# Side chains at the interface of an acylphosphatase minibinder

Our target was acylphosphatase, a small enzyme that hydrolyses acyl phosphates. The site comprised a loop and the helix following it, along with nearby strand residues and the end of the chain.

Target sequence: MIHKEILVKGKVQGVYFRATAKSVADKMGIRGAVKNTPDGHVWIAAEGPEGVLEEFIDWCRYGPSGAEVSHLEVTEGPLRHYPDFDILRK

Starting minibinder, 63 residues: SNNGFSDEELREAARFFDFVMGIFTSTLDRLRAEGSEGSLELADILDDEFDEFADLFEKRYMQ

The predicted pose of the binder on its target:
Amino acid sequence: MIHKEILVKGKVQGVYFRATAKSVADKMGIRGAVKNTPDGHVWIAAEGPEGVLEEFIDWCRYGPSGAEVSHLEVTEGPLRHYPDFDILRK
Amino acid sequence: SNNGFSDEELREAARFFDFVMGIFTSTLDRLRAEGSEGSLELADILDDEFDEFADLFEKRYMQ
Repeated sequence: MIHKEILVKGKVQGVYFRATAKSVADKMGIRGAVKNTPDGHVWIAAEGPEGVLEEFIDWCRYGPSGAEVSHLEVTEGPLRHYPDFDILRK
Repeated sequence: SNNGFSDEELREAARFFDFVMGIFTSTLDRLRAEGSEGSLELADILDDEFDEFADLFEKRYMQ
């Protein structure tokens, strides 16, 4: 079990990225959270086995069909022990 | 997973969904480009609501 923070940049808000990310994460058994940032990005915390997280990060490079992902910033951090995968709305 | 729909039915539903969400995305882009505090606040509210609708669509057709 490892923890990644993923900052998704590009045309990524207003394209249902959060709903799609939750659907993908739930199917993969990934725990964490996703939210829109004030500066126009999508932020994701994701926790799971390393191989599963690599597949999830690969999905984040494409996103839903309306998204145009230009860049990912991925960092590792300490486990936060999320109980599920939640969309954080304001 | 197909939820009882054929592959062709799922592709058509997704195509209609993408068309509708494209119109909505264009509207959000215009609100954000206007840049007033009211327009930005409305855009954020609508973004959240349409994201919730997309969650429901995924559960109905893609799960």

All structures and binding effects here were computed by models, and none was measured in an experiment.

At the start, binder Phe17 and Met21 in the first helix and Ala54 in the second lay against target Tyr16. Binder Asp47, Asp48 and Asp51 formed salt bridges with target Arg18. Each design made replacements in the best binder so far, the baseline, and was compared with it.

## 1. Position 51

We begin with aspartate 51 to tryptophan, which ranked worse. In the second helix, the aspartate had paired with target Arg18 and Arg89 and hydrogen-bonded to the backbone of Ala19. The variant could not be placed reliably, but a bulky, uncharged ring presumably could not stand in for that carboxylate.

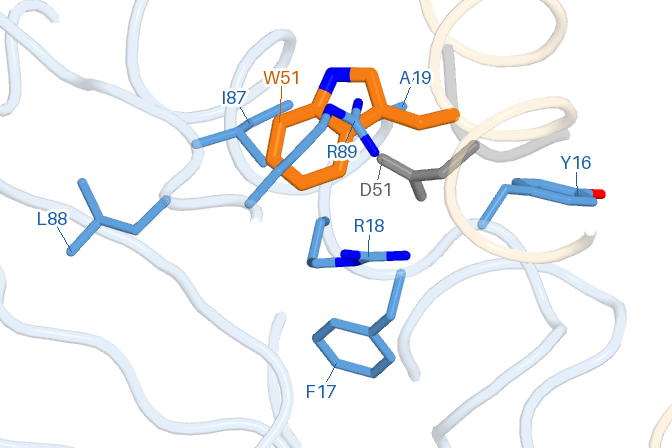
Aspartate 51 to tryptophan is overlaid on the earlier pose, with the old side chain gray, the new one orange and target residues, including Arg18, Ala19 and Arg89, blue. Here and below, any dashes link polar atoms that lie close in one sampled model; only those that persist from model to model count as bonds in the text.

## 2. Position 58

With glutamate 58 to phenylalanine, predicted binding was greatly improved. The glutamate, late in the second helix, had only grazed target Thr20 and Ser23. The ring settled against both, and against Tyr16 and Ala19, probably burying surface that suited a nonpolar group. Binder Glu52 also gained a salt bridge to target Arg89. This became the baseline.

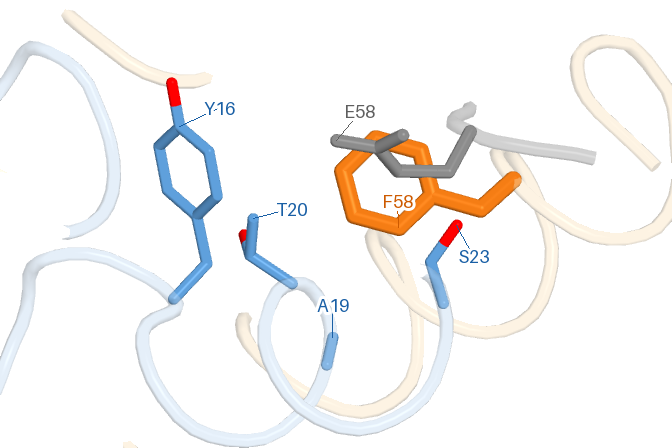
Glutamate 58 to phenylalanine is shown beside target Tyr16, Ala19, Thr20 and Ser23.

## 3. Positions 25 and 55

Threonine 25 to isoleucine and aspartate 55 to glutamate were together predicted to strengthen binding. In the first helix, position 25 traded a hydrogen bond to the backbone of target Gly14 for nonpolar contact with Val15 and Tyr16. The longer acid at 55 still touched target Ile87, reached Lys22 and formed a salt bridge with Arg89, while binder Glu52 went from bridging that arginine to resting against it. Either replacement could have supplied the gain, and both were carried forward.

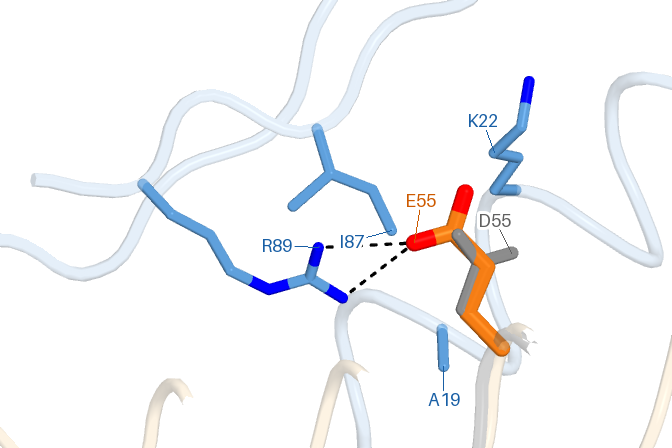
Aspartate 55 to glutamate appears with target Lys22, Ile87 and Arg89.

## 4. Positions 21 and 50

Next came methionine 21 to alanine with phenylalanine 50 to leucine, and predicted binding was essentially unchanged. Alanine gave up most of the contact with target Tyr16, while leucine reached that ring from a previously unengaged second-helix position. The two may have offset each other, or both mattered little. Neither was kept.

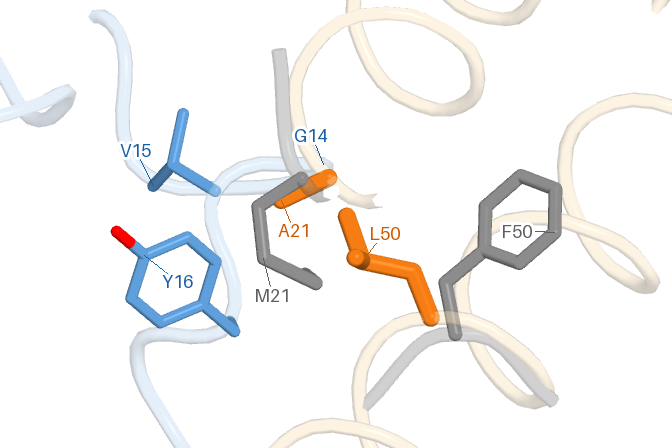
Methionine 21 to alanine and phenylalanine 50 to leucine are drawn near target Gly14, Val15 and Tyr16.

## 5. Positions 17, 44, 58 and 62

This design combined phenylalanine 17 to methionine, aspartate 44 to glutamate, phenylalanine 58 to lysine and methionine 62 to glutamate. Computed binding went down. Target Tyr16 lost both aromatic partners, although the new lysine still touched target Ala19 and Thr20. Position 62 lost its backbone hydrogen bond to target Lys27, and 44 had no lasting contact either way. The missing rings were a plausible cause, though not an isolated one.

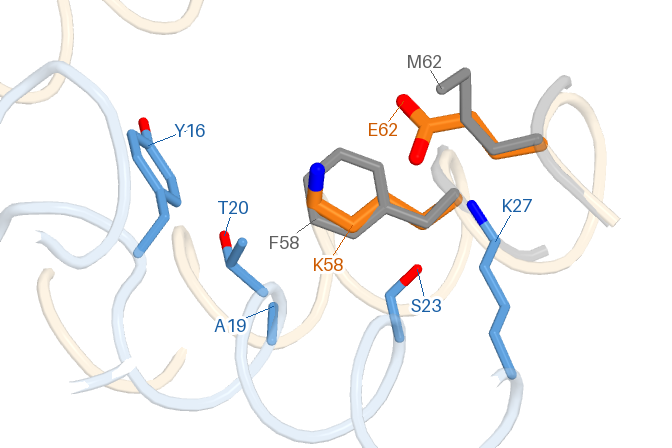
Phenylalanine 58 to lysine and methionine 62 to glutamate appear with target Tyr16, Ala19, Thr20, Ser23 and Lys27.

## 6. Positions 47 and 51

Aspartate 47 to glutamate together with aspartate 51 to glutamate ranked far worse. Position 47 kept hydrogen bonds to target Gly14 and Asn36 but lost its salt bridge and backbone hydrogen bond to Arg18. Position 51 held target Arg18 but let go of Arg89. Since the charges were the same, this suggested that side-chain length mattered.

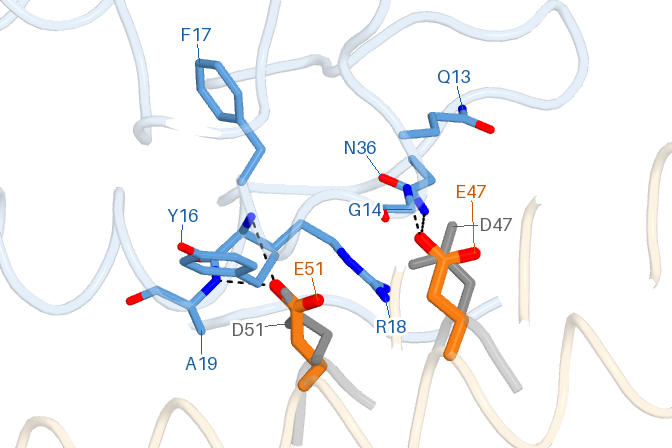
Aspartate to glutamate at 47 and 51 is shown with target Gly14, Arg18, Ala19 and Asn36.

## 7. Position 21

On its own, methionine 21 to alanine left predicted binding about the same. Contact with target Tyr16 faded here and at binder Ile25, but binder Phe50 now met target Val15 and Tyr16, perhaps compensating. The baseline kept its methionine.

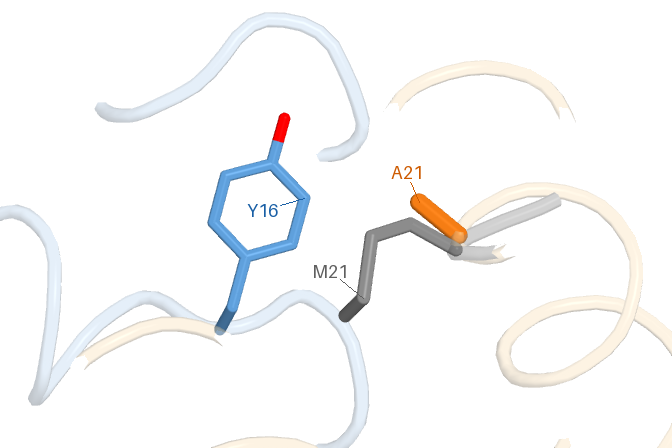
Methionine 21 to alanine is drawn beside target Tyr16.

## 8. Positions 28 and 50

Leucine 28 to isoleucine with phenylalanine 50 to leucine ranked level with the baseline and was not adopted. Either isomer at 28, in the first helix, rested on target Gly14. Leucine at 50 added contact with target Gly14 and Tyr16, while binder Glu55 left target Lys22. The new packing brought no evident net benefit.

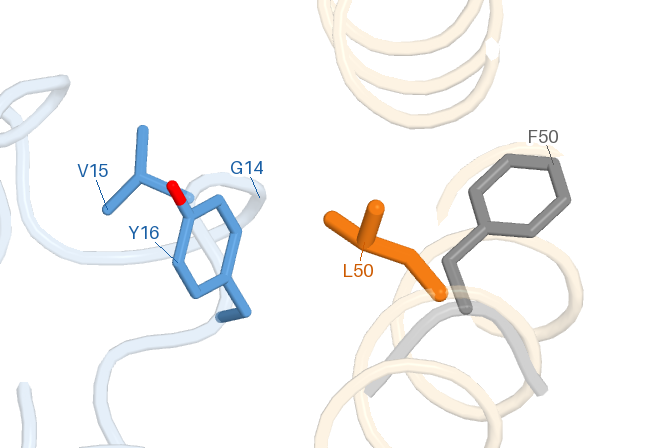
Phenylalanine 50 to leucine appears near target Gly14, Val15 and Tyr16.

## 9. Position 21

Methionine 21 to glutamate was predicted to weaken binding. The glutamate still touched target Tyr16, and binder Phe50 joined it, but binder Ile25 lost target Val15 and Tyr16. Since alanine had been tolerated, a charge among nonpolar neighbours was a likelier problem than the absence of methionine.

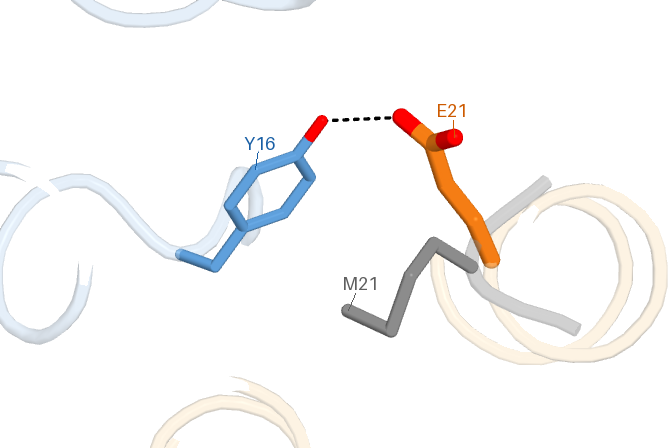
Methionine 21 to glutamate is shown next to target Tyr16.

## 10. Positions 48 and 51

After aspartate 48 to glutamate and aspartate 51 to isoleucine, computed binding went down sharply. Position 48 retained its salt bridge to target Arg18 but lost Arg89 and a hydrogen bond to the Lys90 backbone. Isoleucine lay against both target arginines without being able to pair with their charges, which probably contributed.

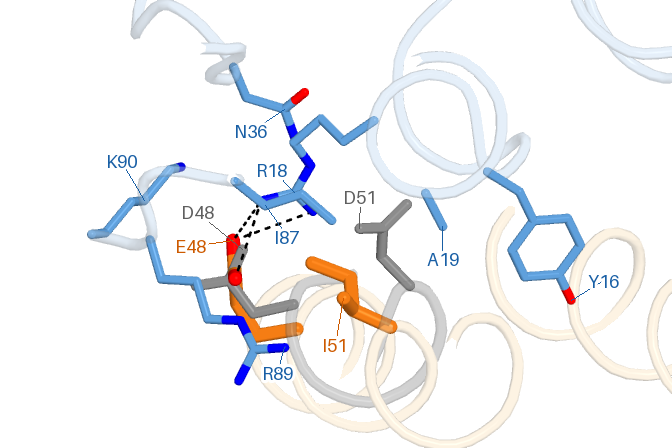
Aspartate 48 to glutamate and aspartate 51 to isoleucine appear with target Arg18, Ile87, Arg89 and Lys90.

## 11. Positions 54 and 63

The design carrying alanine 54 to threonine and glutamine 63 to histidine was predicted to bind much more weakly. Threonine touched target Ala19 as well as Tyr16, and the terminal histidine newly reached target Lys27. However, binder Ile25, Glu52 and Glu55 lost contact with target Tyr16, Arg89 and Lys22, respectively. A branched residue at 54 may have crowded the interface, though it was not tested alone.

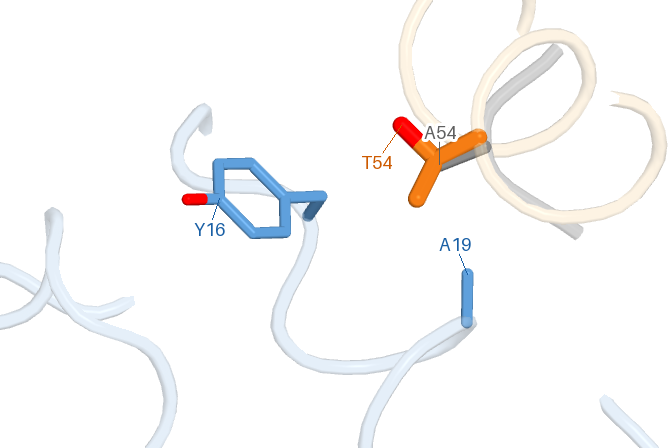
Alanine 54 to threonine is drawn with target Tyr16 and Ala19.

## 12. Position 59

Lysine 59 to glutamate made no appreciable difference to predicted binding. Both side chains merely brushed target Lys22 from the second helix, apparently too loosely for a charge reversal to matter. The baseline stood.

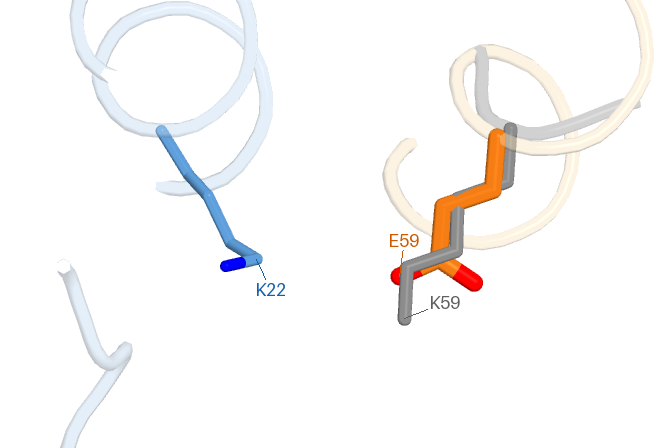
Lysine 59 to glutamate is shown near target Lys22.

## 13. Positions 28 and 48

Leucine 28 to asparagine plus aspartate 48 to tryptophan ranked far worse. The leucine had covered target Gly14, and the aspartate had engaged target Arg18, Arg89 and Lys90. No dependable binding arrangement emerged, so lost packing and lost charge pairing remained only possible explanations.

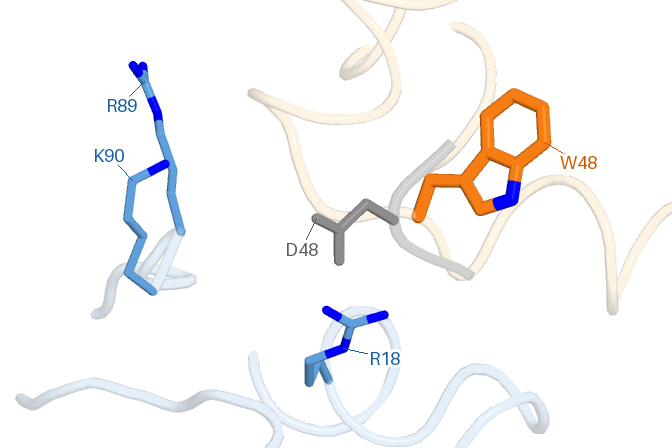
Aspartate 48 to tryptophan appears beside target Arg18, Arg89 and Lys90.

## 14. Position 58

With phenylalanine 58 to proline, predicted binding was greatly reduced. Packing across target Tyr16, Ala19, Thr20 and Ser23 shrank to a glancing touch on Ser23, and binder Phe17 also lost target Tyr16. Proline, which lacks a backbone amide hydrogen, may have disturbed the helix as well.

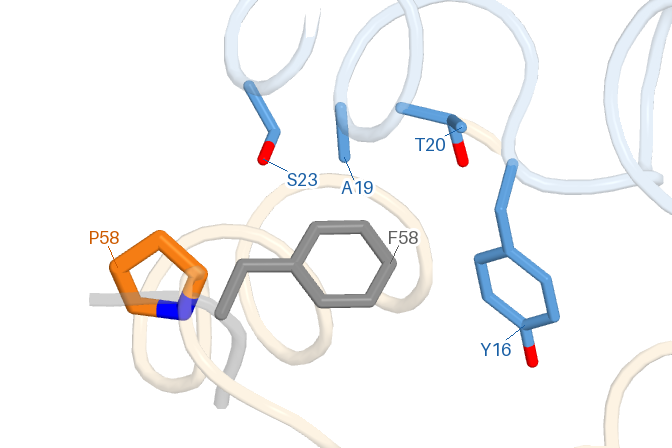
Phenylalanine 58 to proline is drawn with target Tyr16, Ala19, Thr20 and Ser23.

## 15. Position 21

Methionine 21 to phenylalanine ranked worse. Both residues lay against target Tyr16, so the contacts did not explain the result. A rigid ring may have been harder to accommodate than flexible methionine or small alanine.

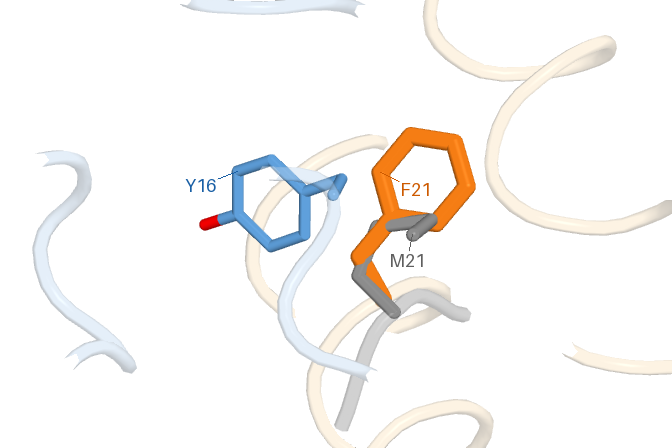
Methionine 21 to phenylalanine is shown beside target Tyr16.

## 16. Positions 32, 47, 51 and 62

Here the replacements were arginine 32 to leucine, aspartate 47 to glutamine, aspartate 51 to glutamate and methionine 62 to glutamate. Computed binding fell steeply, and the modelled complex was too uncertain to read. Previously, position 32 had skimmed target Gln13 and Gly14, and the backbone at 62 had bonded to target Lys27. Altering both aspartates at target Arg18 was the likelier cause, given design 6.

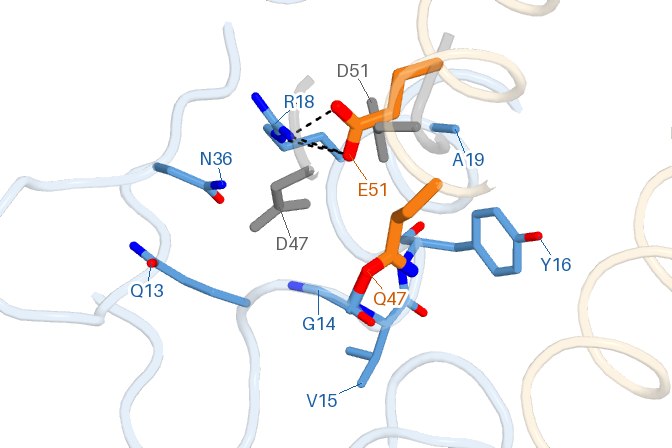
Aspartate 47 to glutamine and aspartate 51 to glutamate appear with target Gly14, Arg18, Ala19 and Asn36.

## 17. Positions 21, 28, 50 and 52

This design joined methionine 21 to alanine, leucine 28 to isoleucine, phenylalanine 50 to leucine and glutamate 52 to isoleucine. It was predicted to bind more tightly and became the baseline. Alanine largely withdrew from target Tyr16, while leucine engaged that ring and Val15. Positions 28 and 52 stayed against target Gly14 and Arg89, respectively, and binder Glu55 lost target Lys22 and Ile87.

The first three replacements had been neutral in smaller sets. That hinted at a role for isoleucine 52, perhaps against the arginine's aliphatic stem, but a combined effect was also possible.

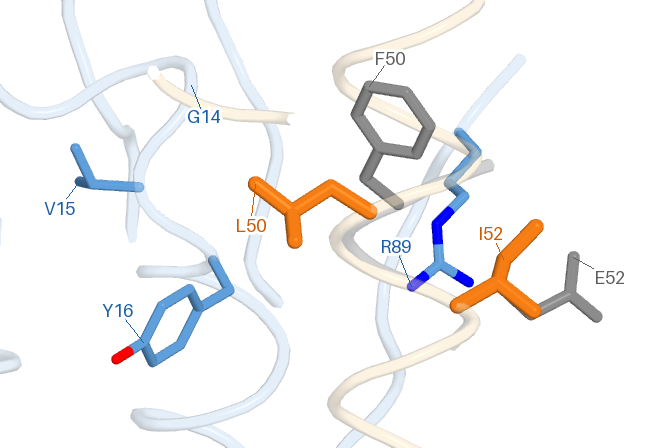
Phenylalanine 50 to leucine and glutamate 52 to isoleucine are drawn with target Val15, Tyr16 and Arg89.

## 18. Positions 28, 47, 51 and 58

Isoleucine 28 to valine, aspartate 47 to leucine, aspartate 51 to asparagine and phenylalanine 58 to valine were predicted to weaken binding severely. The new contacts could not be assigned with confidence. Two charges facing target Arg18 and the ring beside target Tyr16 had gone at once, and any of those losses could have contributed.

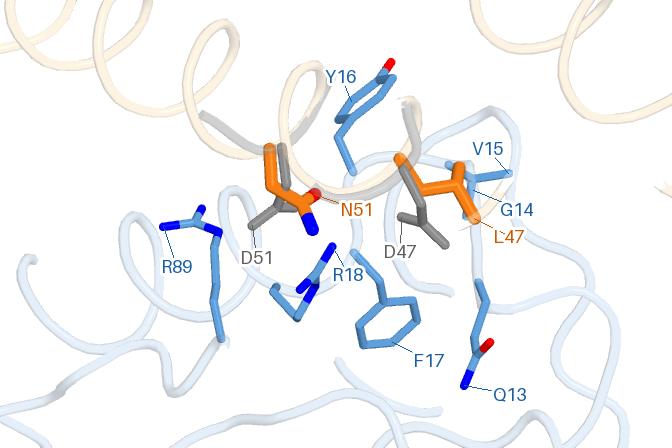
Aspartate 47 to leucine and aspartate 51 to asparagine are overlaid on the earlier pose near target Gly14, Arg18 and Arg89.

## 19. Positions 25 and 52

With isoleucine 25 to phenylalanine and isoleucine 52 to leucine, predicted binding was reduced. The ring kept target Tyr16 but touched Gly14 in place of Val15, while position 52 remained on target Arg89. Binder Leu50 lost target Val15, and binder Phe58 lost target Ser23. The larger ring may have shifted the fit, though the two replacements were not separated.

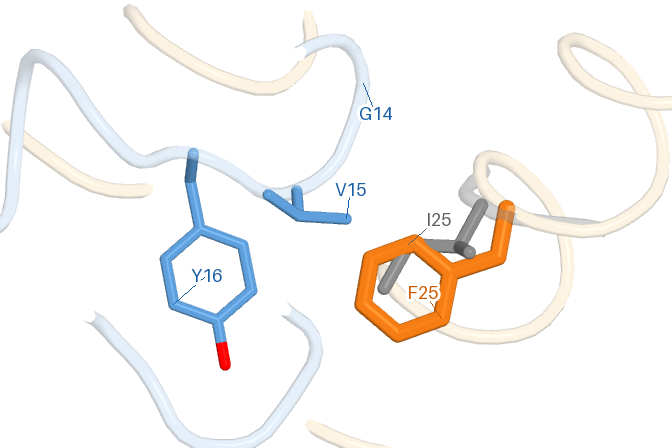
Isoleucine 25 to phenylalanine is shown with target Gly14, Val15 and Tyr16.

## The best design and what the target favored

Design 17 was the best overall and ranked far better than the start. It carried Ala21, Ile25, Ile28, Leu50, Ile52, Glu55 and Phe58 as replacements.

Final sequence: SNNGFSDEELREAARFFDFVAGIFISTIDRLRAEGSEGSLELADILDDELDIFAELFFKRYMQ

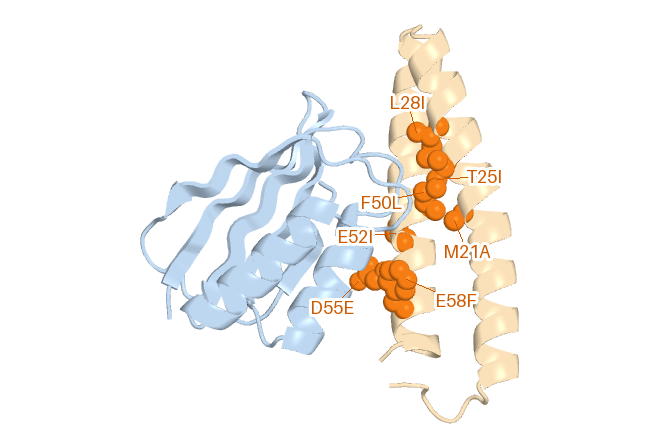
The whole final complex shows the target in pale blue, the binder in pale orange and side chains differing from the start as orange spheres.

So what did this target want? The predictions favored short acidic side chains at binder positions 47, 48 and 51, gathered around target Arg18 and Arg89. Every design that altered one ranked worse, even with charge preserved, although only 51 was replaced alone. Binder Glu55 and Ile52, each adopted in combination, offered target Arg89 a salt bridge and a nonpolar neighbour.

Around target Tyr16 and its loop, the predictions favored nonpolar cover. The clearest case was binder Phe58, accompanied by Phe17, aliphatic residues at 25, 28 and 50, and a small alanine at 54. Position 21 accepted methionine or alanine. The predictions argued against glutamate or phenylalanine at 21, tryptophan at 51 and proline at 58, and, from combined replacements only, against lysine at 58 and extra bulk at 25 or 54.